The target is an acyl-CoA thioester hydrolase from Flavobacteriaceae, an enzyme of a class that cleaves acyl groups from coenzyme A. The site combines strands with neighboring loops and presents nonpolar side chains bordered by positive charges.

Target sequence: MKSHETSVKVRYAETDQMGVVHHSIYPQYLEIARLNWLDTLGISYKSMEEEGIMLPVFELNLKYHKPVTFDENIRIETRLRQEPNVKIIFDYSLYNEQGNLVTTGYTVLVFMDAKTRKPVRCPKYMLEALGY

Starting minibinder, 76 residues: GEEVFRREDAKEFIEEFKEELKNGELNKDEVEVHIEFFRELFGDSPDYEEFKEVLKEAFEKHGKNFDIDFDELMDR

The two are predicted to dock like this:
Amino acid sequence: MKSHETSVKVRYAETDQMGVVHHSIYPQYLEIARLNWLDTLGISYKSMEEEGIMLPVFELNLKYHKPVTFDENIRIETRLRQEPNVKIIFDYSLYNEQGNLVTTGYTVLVFMDAKTRKPVRCPKYMLEALGY
Amino acid sequence: GEEVFRREDAKEFIEEFKEELKNGELNKDEVEVHIEFFRELFGDSPDYEEFKEVLKEAFEKHGKNFDIDFDELMDR
């Protein structure tokens, strides 16, 4: 499985006085999207931590094309860029209710041993769940 | 939130890797993963070649027993 779709509804606290989503909120939407994807695969962040693996963010990129306002639903398409190794790369496309592309971006996350903070590779069970 | 891994930690990563090699704290697979990790995260750094030389020296000094082709791993 190389892509996943989720939806988030813009909350009042996420907007400025004009009702427009503040640019600093989008990283949280990306986080929701990738965590929801992993949850549907049965490899939640909690289960990874229980097995001693953490997945910190190394790089975040966002490009803002169009505004999104309070109470809109944002459809988030999350794609896996490549087979994970020591890192996993998600690409994101966010669409408003009219189907317009409003935001794009990517995140690079790295696999680390939670106790030692040493690098590790993507676990085999995760590769298999992602379709590799 | 998730923890952030900072790219400016390349020098610290290298120093930690050197100490781990010296102290015998890594097996062969862990050494390979560290080399791959460095390549994947710092390969576009303007200082990459300098850091690669430092890492290579540390590997040659403390990591020879692992039967690892350092240059091949770094150049993948």

The binder's N-terminal loop forms backbone hydrogen bonds with target Val57. Its first helix meets target Lys118 and Pro119, and its second reaches from target Arg121 to Phe58. All structures and binding outcomes here are computer predictions, not measurements. Each mutant is built on the running best, initially the starting design, and its mutations are carried forward only where stated.

## Glu32 to Gln

Binder Glu32, in the second helix, only grazes target Arg121. Changing it to Gln seems not to matter for predicted binding. Gln stays just as peripheral, which suggests that this charge contributes little.

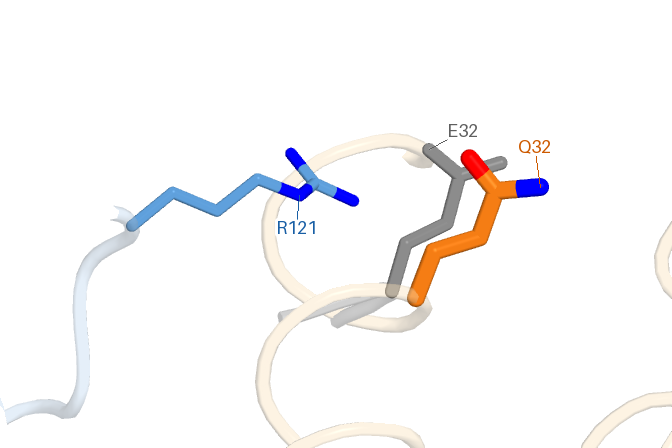
Glu32 to Gln, with the old side chain in gray, the new one in orange and target Arg121 in blue. In every panel, a dashed line is a polar contact in that particular model; the description keeps to bonds found in a majority of the models.

## Glu32 to Met

The same binder glutamate, at the fringe of target Arg121, now becomes Met. The mutation leaves an equally good binder in the prediction. Met also makes only glancing contact, so the position appears indifferent to polarity.

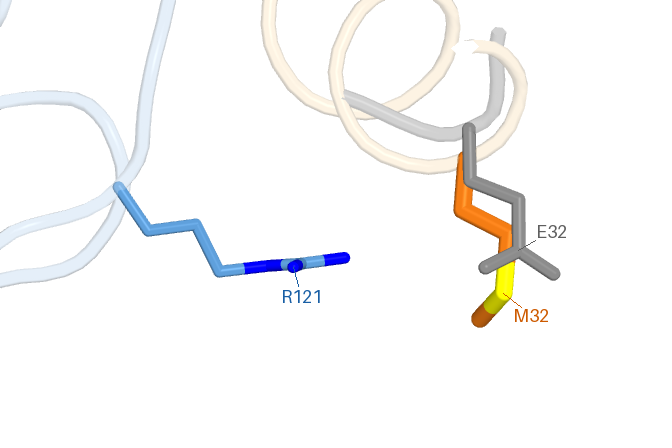
Glu32 to Met beside target Arg121.

## Leu26 to Thr

Binder Leu26 sits in a loop and brushes target Lys118. In the Thr mutant, the modelled hold on the target is unchanged. Thr makes no lasting contact, but there was probably little to lose.

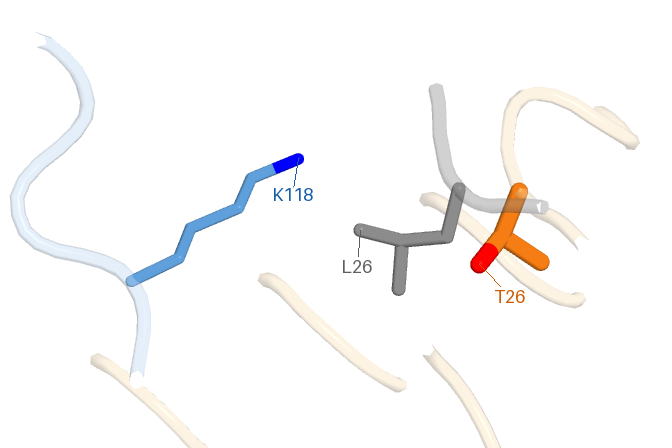
Leu26 to Thr, shown with target Lys118.

## Glu20 to Arg and Phe37 to Leu

Binder Glu20, in the first helix, forms a salt bridge with target Lys118, while Phe37, in the second, lies against target Val86, Val110, Met112 and Pro119. Consider changing them to Arg and Leu, which tends to worsen predicted binding. No reliable bound structure emerges. Charge repulsion and lost packing are both plausible, and this mutant cannot separate them.

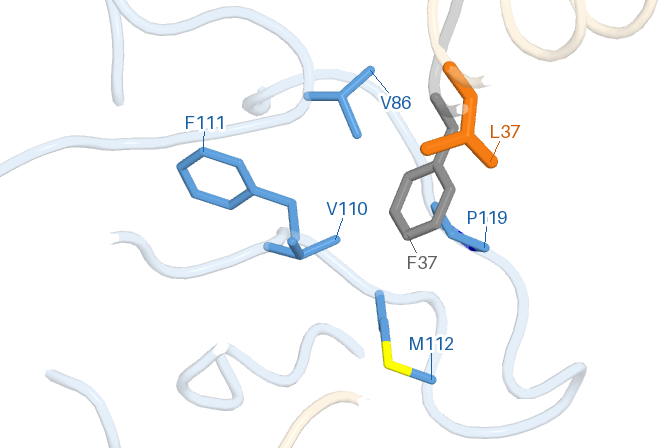
Phe37 to Leu among target Val86, Val110, Met112 and Pro119.

## Phe37 to Ile and Glu40 to Asp

Binder Phe37 becomes Ile, and Glu40, a helical turn away, becomes Asp. The glutamate rests on target Val86 and Lys87, making a salt bridge and a backbone hydrogen bond with the lysine. The mutant is predicted to perform like the running best. Ile retains target Val86 and Pro119, and Asp keeps the hydrogen bond without the salt bridge. Added packing by binder Phe5 and Leu41 may offset the losses.

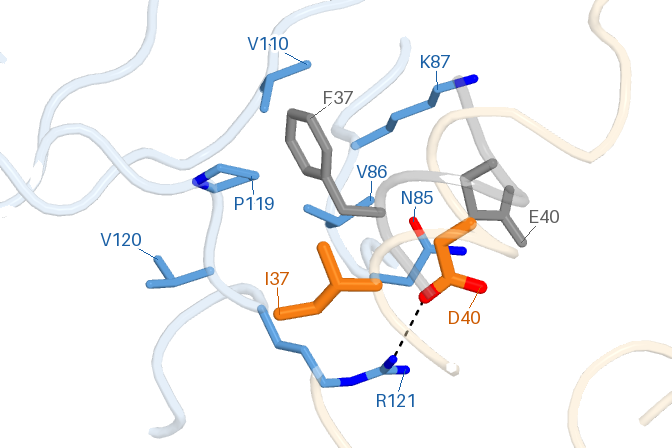
Phe37 to Ile and Glu40 to Asp near target Asn85, Val86, Lys87 and Pro119.

## Phe5 to Leu

Binder Phe5, in the N-terminal loop, pairs its backbone with target Val57 and rests its ring on target Phe58 and Val110. When Leu takes its place, predicted affinity rises. Leu preserves those contacts and adds target Pro56, so a smaller, branched side chain may fit this surface better. This mutant becomes the running best.

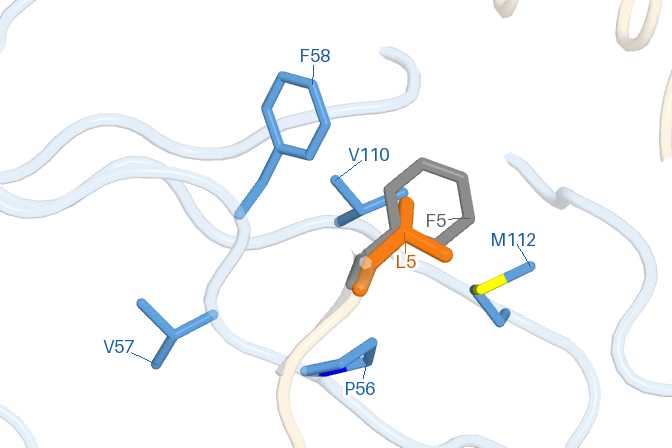
Phe5 to Leu with target Pro56, Val57, Phe58 and Val110.

## Leu41 to His

Binder Leu41, in the second helix, touches target Phe58, Lys87 and Val110. Changing it to His seems to hurt predicted binding severely. The binder can no longer be placed with confidence, perhaps because a polar ring is poorly suited to this largely nonpolar patch.

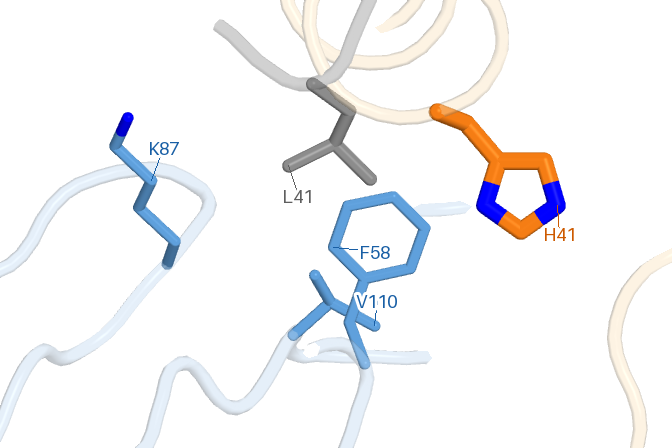
Leu41 to His beside target Phe58, Lys87 and Val110.

## Phe13 to Gln

In the running best, Phe13 of the binder's first helix leans on target Met112. Mutation to Gln is predicted to leave a stronger binder. Gln hydrogen-bonds to the backbone of target Arg117, and binder Glu16 gains a salt bridge with target Lys118. Either these polar contacts or the removal of a bulky ring could account for the gain. Gln13 joins Leu5 in the running best.

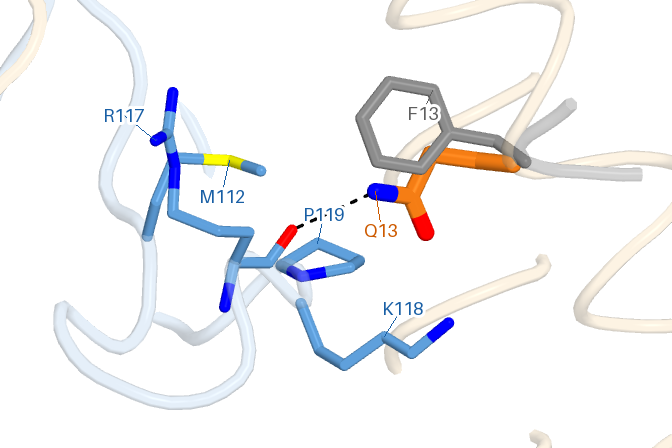
Phe13 to Gln near target Met112, Arg117, Lys118 and Pro119.

## Leu5 to Asn and Arg6 to Glu

Binder Leu5 contacts target Pro56, Val57, Phe58, Val110 and Met112, whereas Arg6 merely skims Phe58. With Asn and Glu in their places, the computed hold is far weaker. Asn5 loses all steady contact, including the backbone pairing, and Glu6 forms a salt bridge with target Arg117 in an altered pose. Loss of the nonpolar anchor is a likely cause, although neither mutation is tested alone.

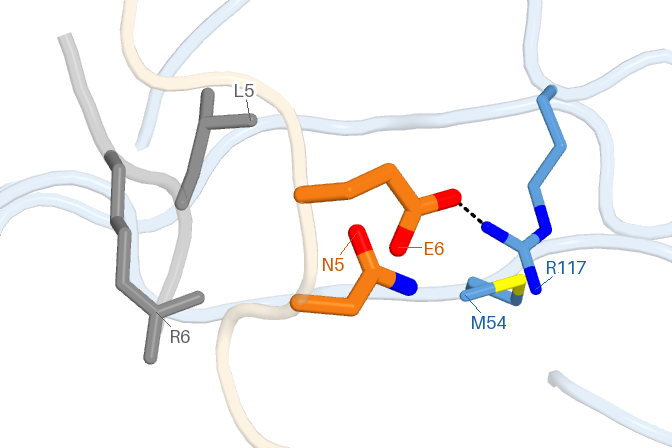
Leu5 to Asn and Arg6 to Glu near target Met54 and Arg117, with the old binder laid onto the new pose.

## Gln13 to Leu

Binder Gln13 hydrogen-bonds to the backbone of target Arg117. Consider Leu here, which tends to leave predicted binding alone. Leu only brushes target Met112 and Arg117. The hydrogen bond therefore looks dispensable, and the earlier gain may owe more to removing Phe.

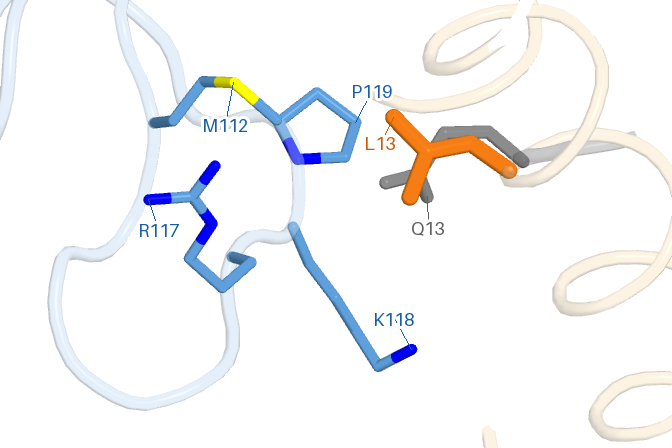
Gln13 to Leu near target Met112 and Arg117.

## Leu41 to Met

Binder Leu41, now resting on target Phe58 and Val110, becomes Met. The mutant is predicted to underperform the running best. Met keeps Phe58 but loses Val110, and binder Glu40 loses its backbone hydrogen bond to target Lys87. Nonpolar character alone seems insufficient, and the branched shape of Leu probably matters too.

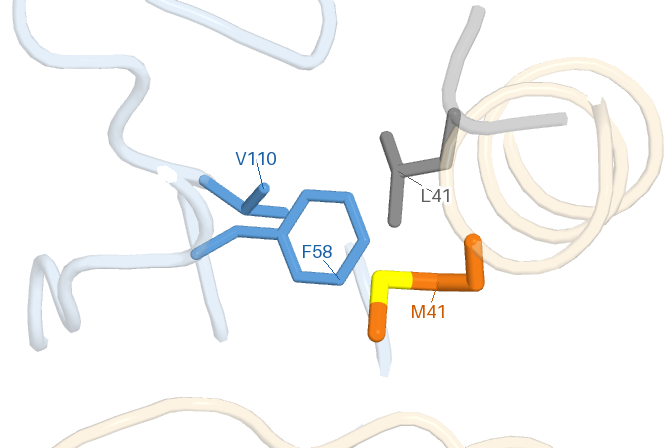
Leu41 to Met with target Phe58 and Val110.

## Gln13 to Asp

Binder Gln13, which reaches the backbone of target Arg117, next becomes Asp. With this mutation, predicted affinity falls sharply. Asp scarcely reaches target Met112 and Arg117, but the same is true of the tolerated Leu, so contacts do not explain the result. One possibility is the cost of partly shielding a carboxylate from water without giving it a partner.

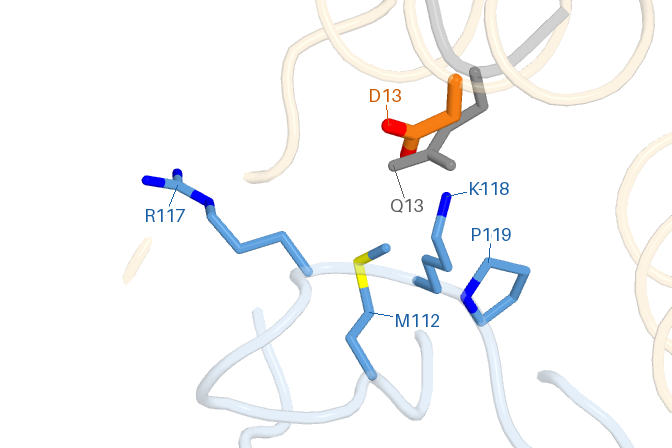
Gln13 to Asp near target Met112 and Arg117.

## Val33 to Lys and Glu40 to Arg

In the binder's second helix, Val33 nestles against target Pro119, Val120 and Arg121, while Glu40 engages target Asn85, Val86 and Lys87. In the mutant with Lys33 and Arg40, the modelled hold is much weaker. No dependable pose results. Both mutations put positive charge near basic target residues, so repulsion is plausible at either position.

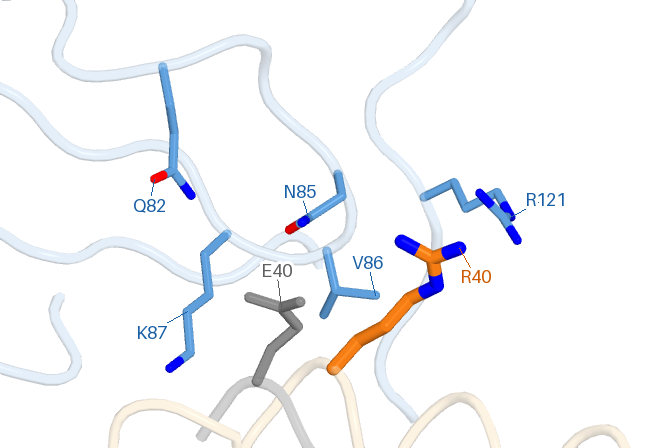
Glu40 to Arg with target Asn85, Val86, Lys87 and Arg121.

## Glu36 to Tyr

Binder Glu36, also in the second helix, forms a salt bridge with target Arg121. Changing it to Tyr seems to do great harm to predicted binding. The bound arrangement becomes uncertain. Unlike binder Glu32, this glutamate appears to supply an important charge pair, though the bulk of Tyr may also interfere.

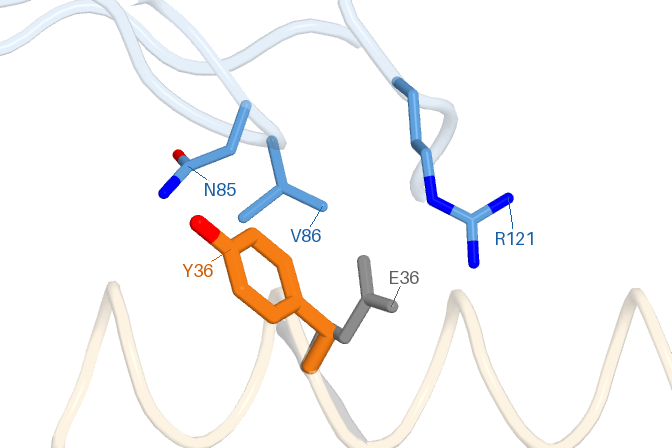
Glu36 to Tyr near target Asn85, Val86 and Arg121, with the mutant laid onto the earlier pose.

## Glu2 to Leu

In the running best, Glu2 of the binder's N-terminal loop has no persistent target partner. Mutation to Leu is expected to leave the binder about as good as before. Leu reaches target Tyr45, but this outlying contact apparently adds little.

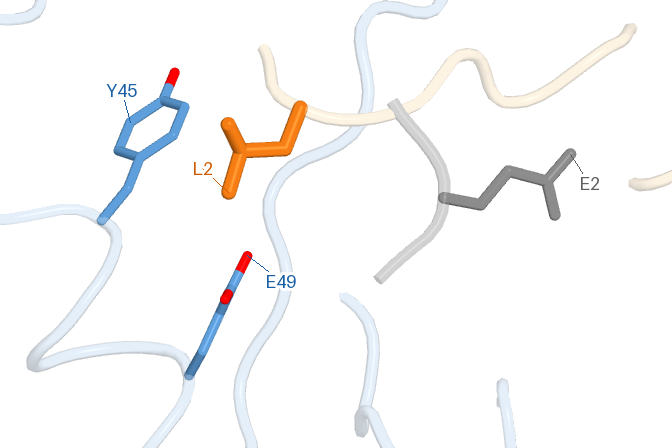
Glu2 to Leu near target Tyr45 and Glu49, with the old binder laid onto the new pose.

## Glu20 to Asp and Phe37 to Leu

Binder Glu20 pairs with target Lys118, and Phe37 now covers target Val110 and Pro119. Consider the smaller Asp and Leu, which together tend to worsen predicted binding greatly. Both keep their predecessors' partners, so their own contacts offer no explanation. Losses elsewhere, including the hydrogen bond from binder Glu40 to target Asn85, suggest a shifted interface. Leu37 has appeared in two weaker mutants, but never alone.

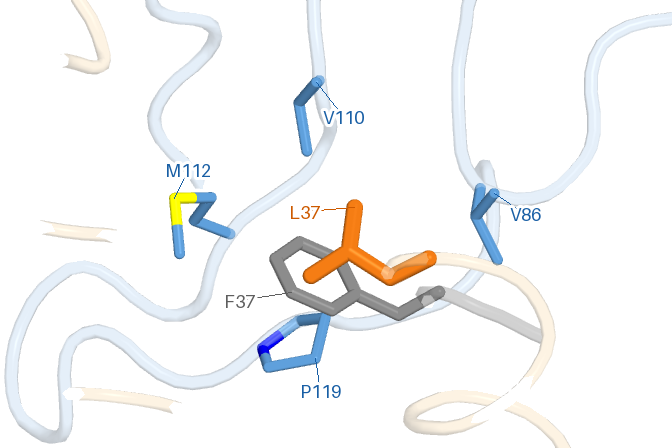
Phe37 to Leu with target Val86, Val110, Met112 and Pro119.

## Arg6 to Thr and Phe51 to Leu

Binder Arg6, a loop residue that grazes target Phe58, becomes Thr, and Phe51, a third-helix residue with no stable target contact, becomes Leu. The mutant is predicted to outperform the running best. Contacts are essentially unchanged, leaving the gain unexplained and attributable only to the pair. Both mutations are carried forward.

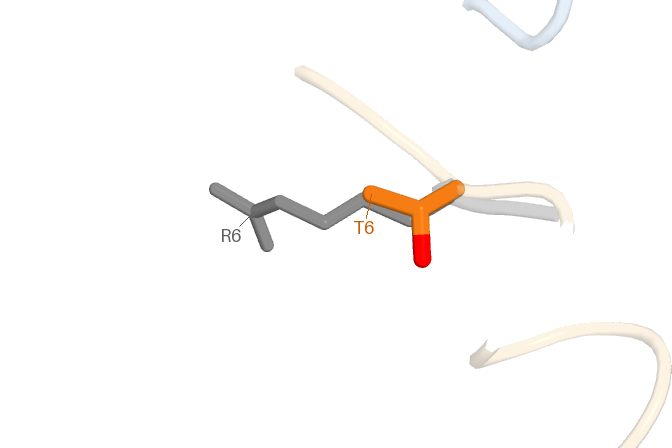
Arg6 to Thr, with no target residue close enough to be drawn.

## Val33 to Tyr

Binder Val33 fits against target Pro119, Val120 and Arg121. When Tyr is put here, computed affinity falls steeply. Tyr adds contact with target Val86 and a hydrogen bond to the Val120 backbone, but binder His34 loses target Pro119 and binder Phe37 loses target Val110. The large ring probably gains its contacts by displacing its neighbors.

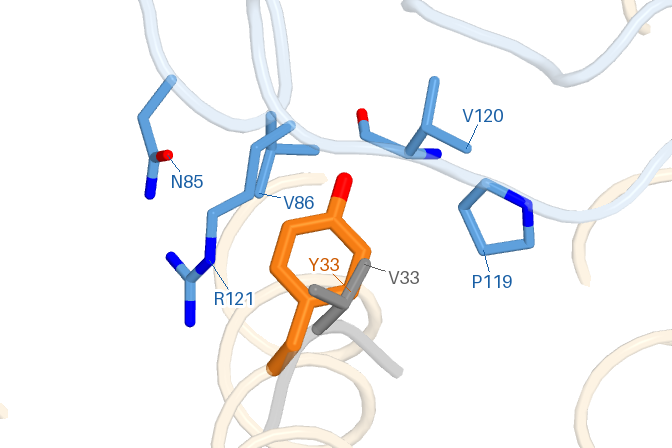
Val33 to Tyr among target Val86, Pro119, Val120 and Arg121.

## Glu16 to Tyr and Glu36 to Arg

Binder Glu16, in the first helix, now lightly touches target Lys118, while Glu36 pairs with target Arg121. Changing them to Tyr and Arg seems to hurt predicted binding. Tyr16 finds no steady partner, and Arg36 lies on target Asn85 and Val86, close to the like charge of Arg121. Binder Glu40 also loses its salt bridge to target Lys87. The charge reversal is a plausible cause, but it is not isolated.

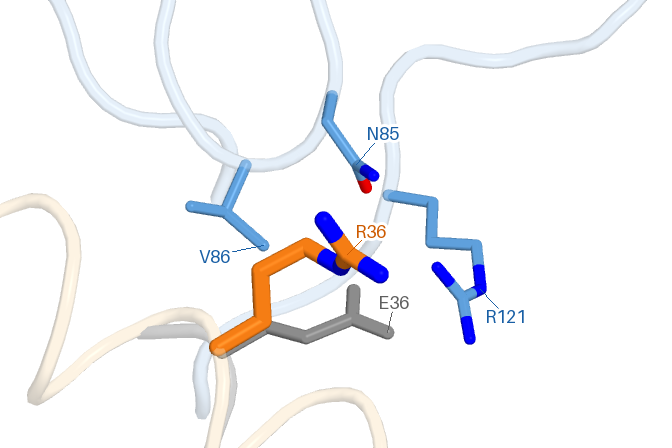
Glu36 to Arg beside target Asn85, Val86 and Arg121.

## The final design and its interface

The overall best carries Phe5 to Leu, Arg6 to Thr, Phe13 to Gln and Phe51 to Leu. It is predicted to bind far better than the start, through a confidently modelled interface.

Final sequence: GEEVLTREDAKEQIEEFKEELKNGELNKDEVEVHIEFFRELFGDSPDYEELKEVLKEAFEKHGKNFDIDFDELMDR

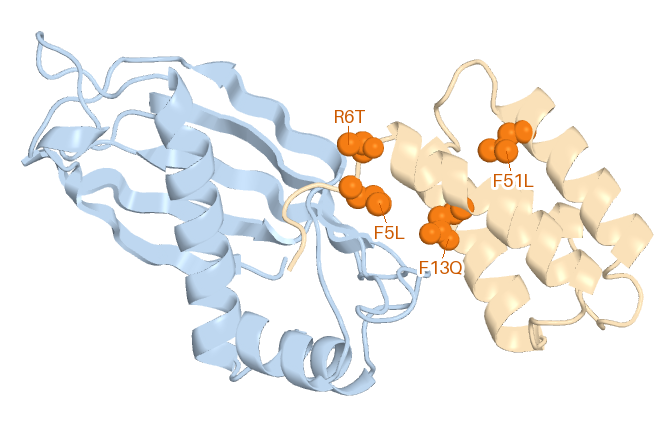
The final complex, with the target in pale blue, the binder in pale orange and side chains that differ from the start as orange spheres.

The predictions favor a closely fitted nonpolar center. Binder Leu5 and Leu41 cover target Phe58 and Val110, while the backbones of binder residues 3 and 5 pair with target Val57. A compact Val33 and a nonpolar Phe37 meet target Pro119, with Ile37 tolerated alongside Asp40.

Around this center, they favor acidic binder residues facing the target's positive charges: Glu20 toward Lys118, Asp29 and Glu36 toward Arg121, and Glu40 toward Lys87. Binder position 13 does best with a neutral, medium-sized side chain such as Gln or Leu, while positions 2, 26 and 32 tolerate the changes tried.

The predictions argue against aromatic bulk at binder positions 5, 13, 33 and 36, Asp at 13, and His or Met at 41. Less certainly, because the evidence comes from double mutants, they also disfavor a polar residue at 5, Leu at 37, and positive charges facing the target's basic rim.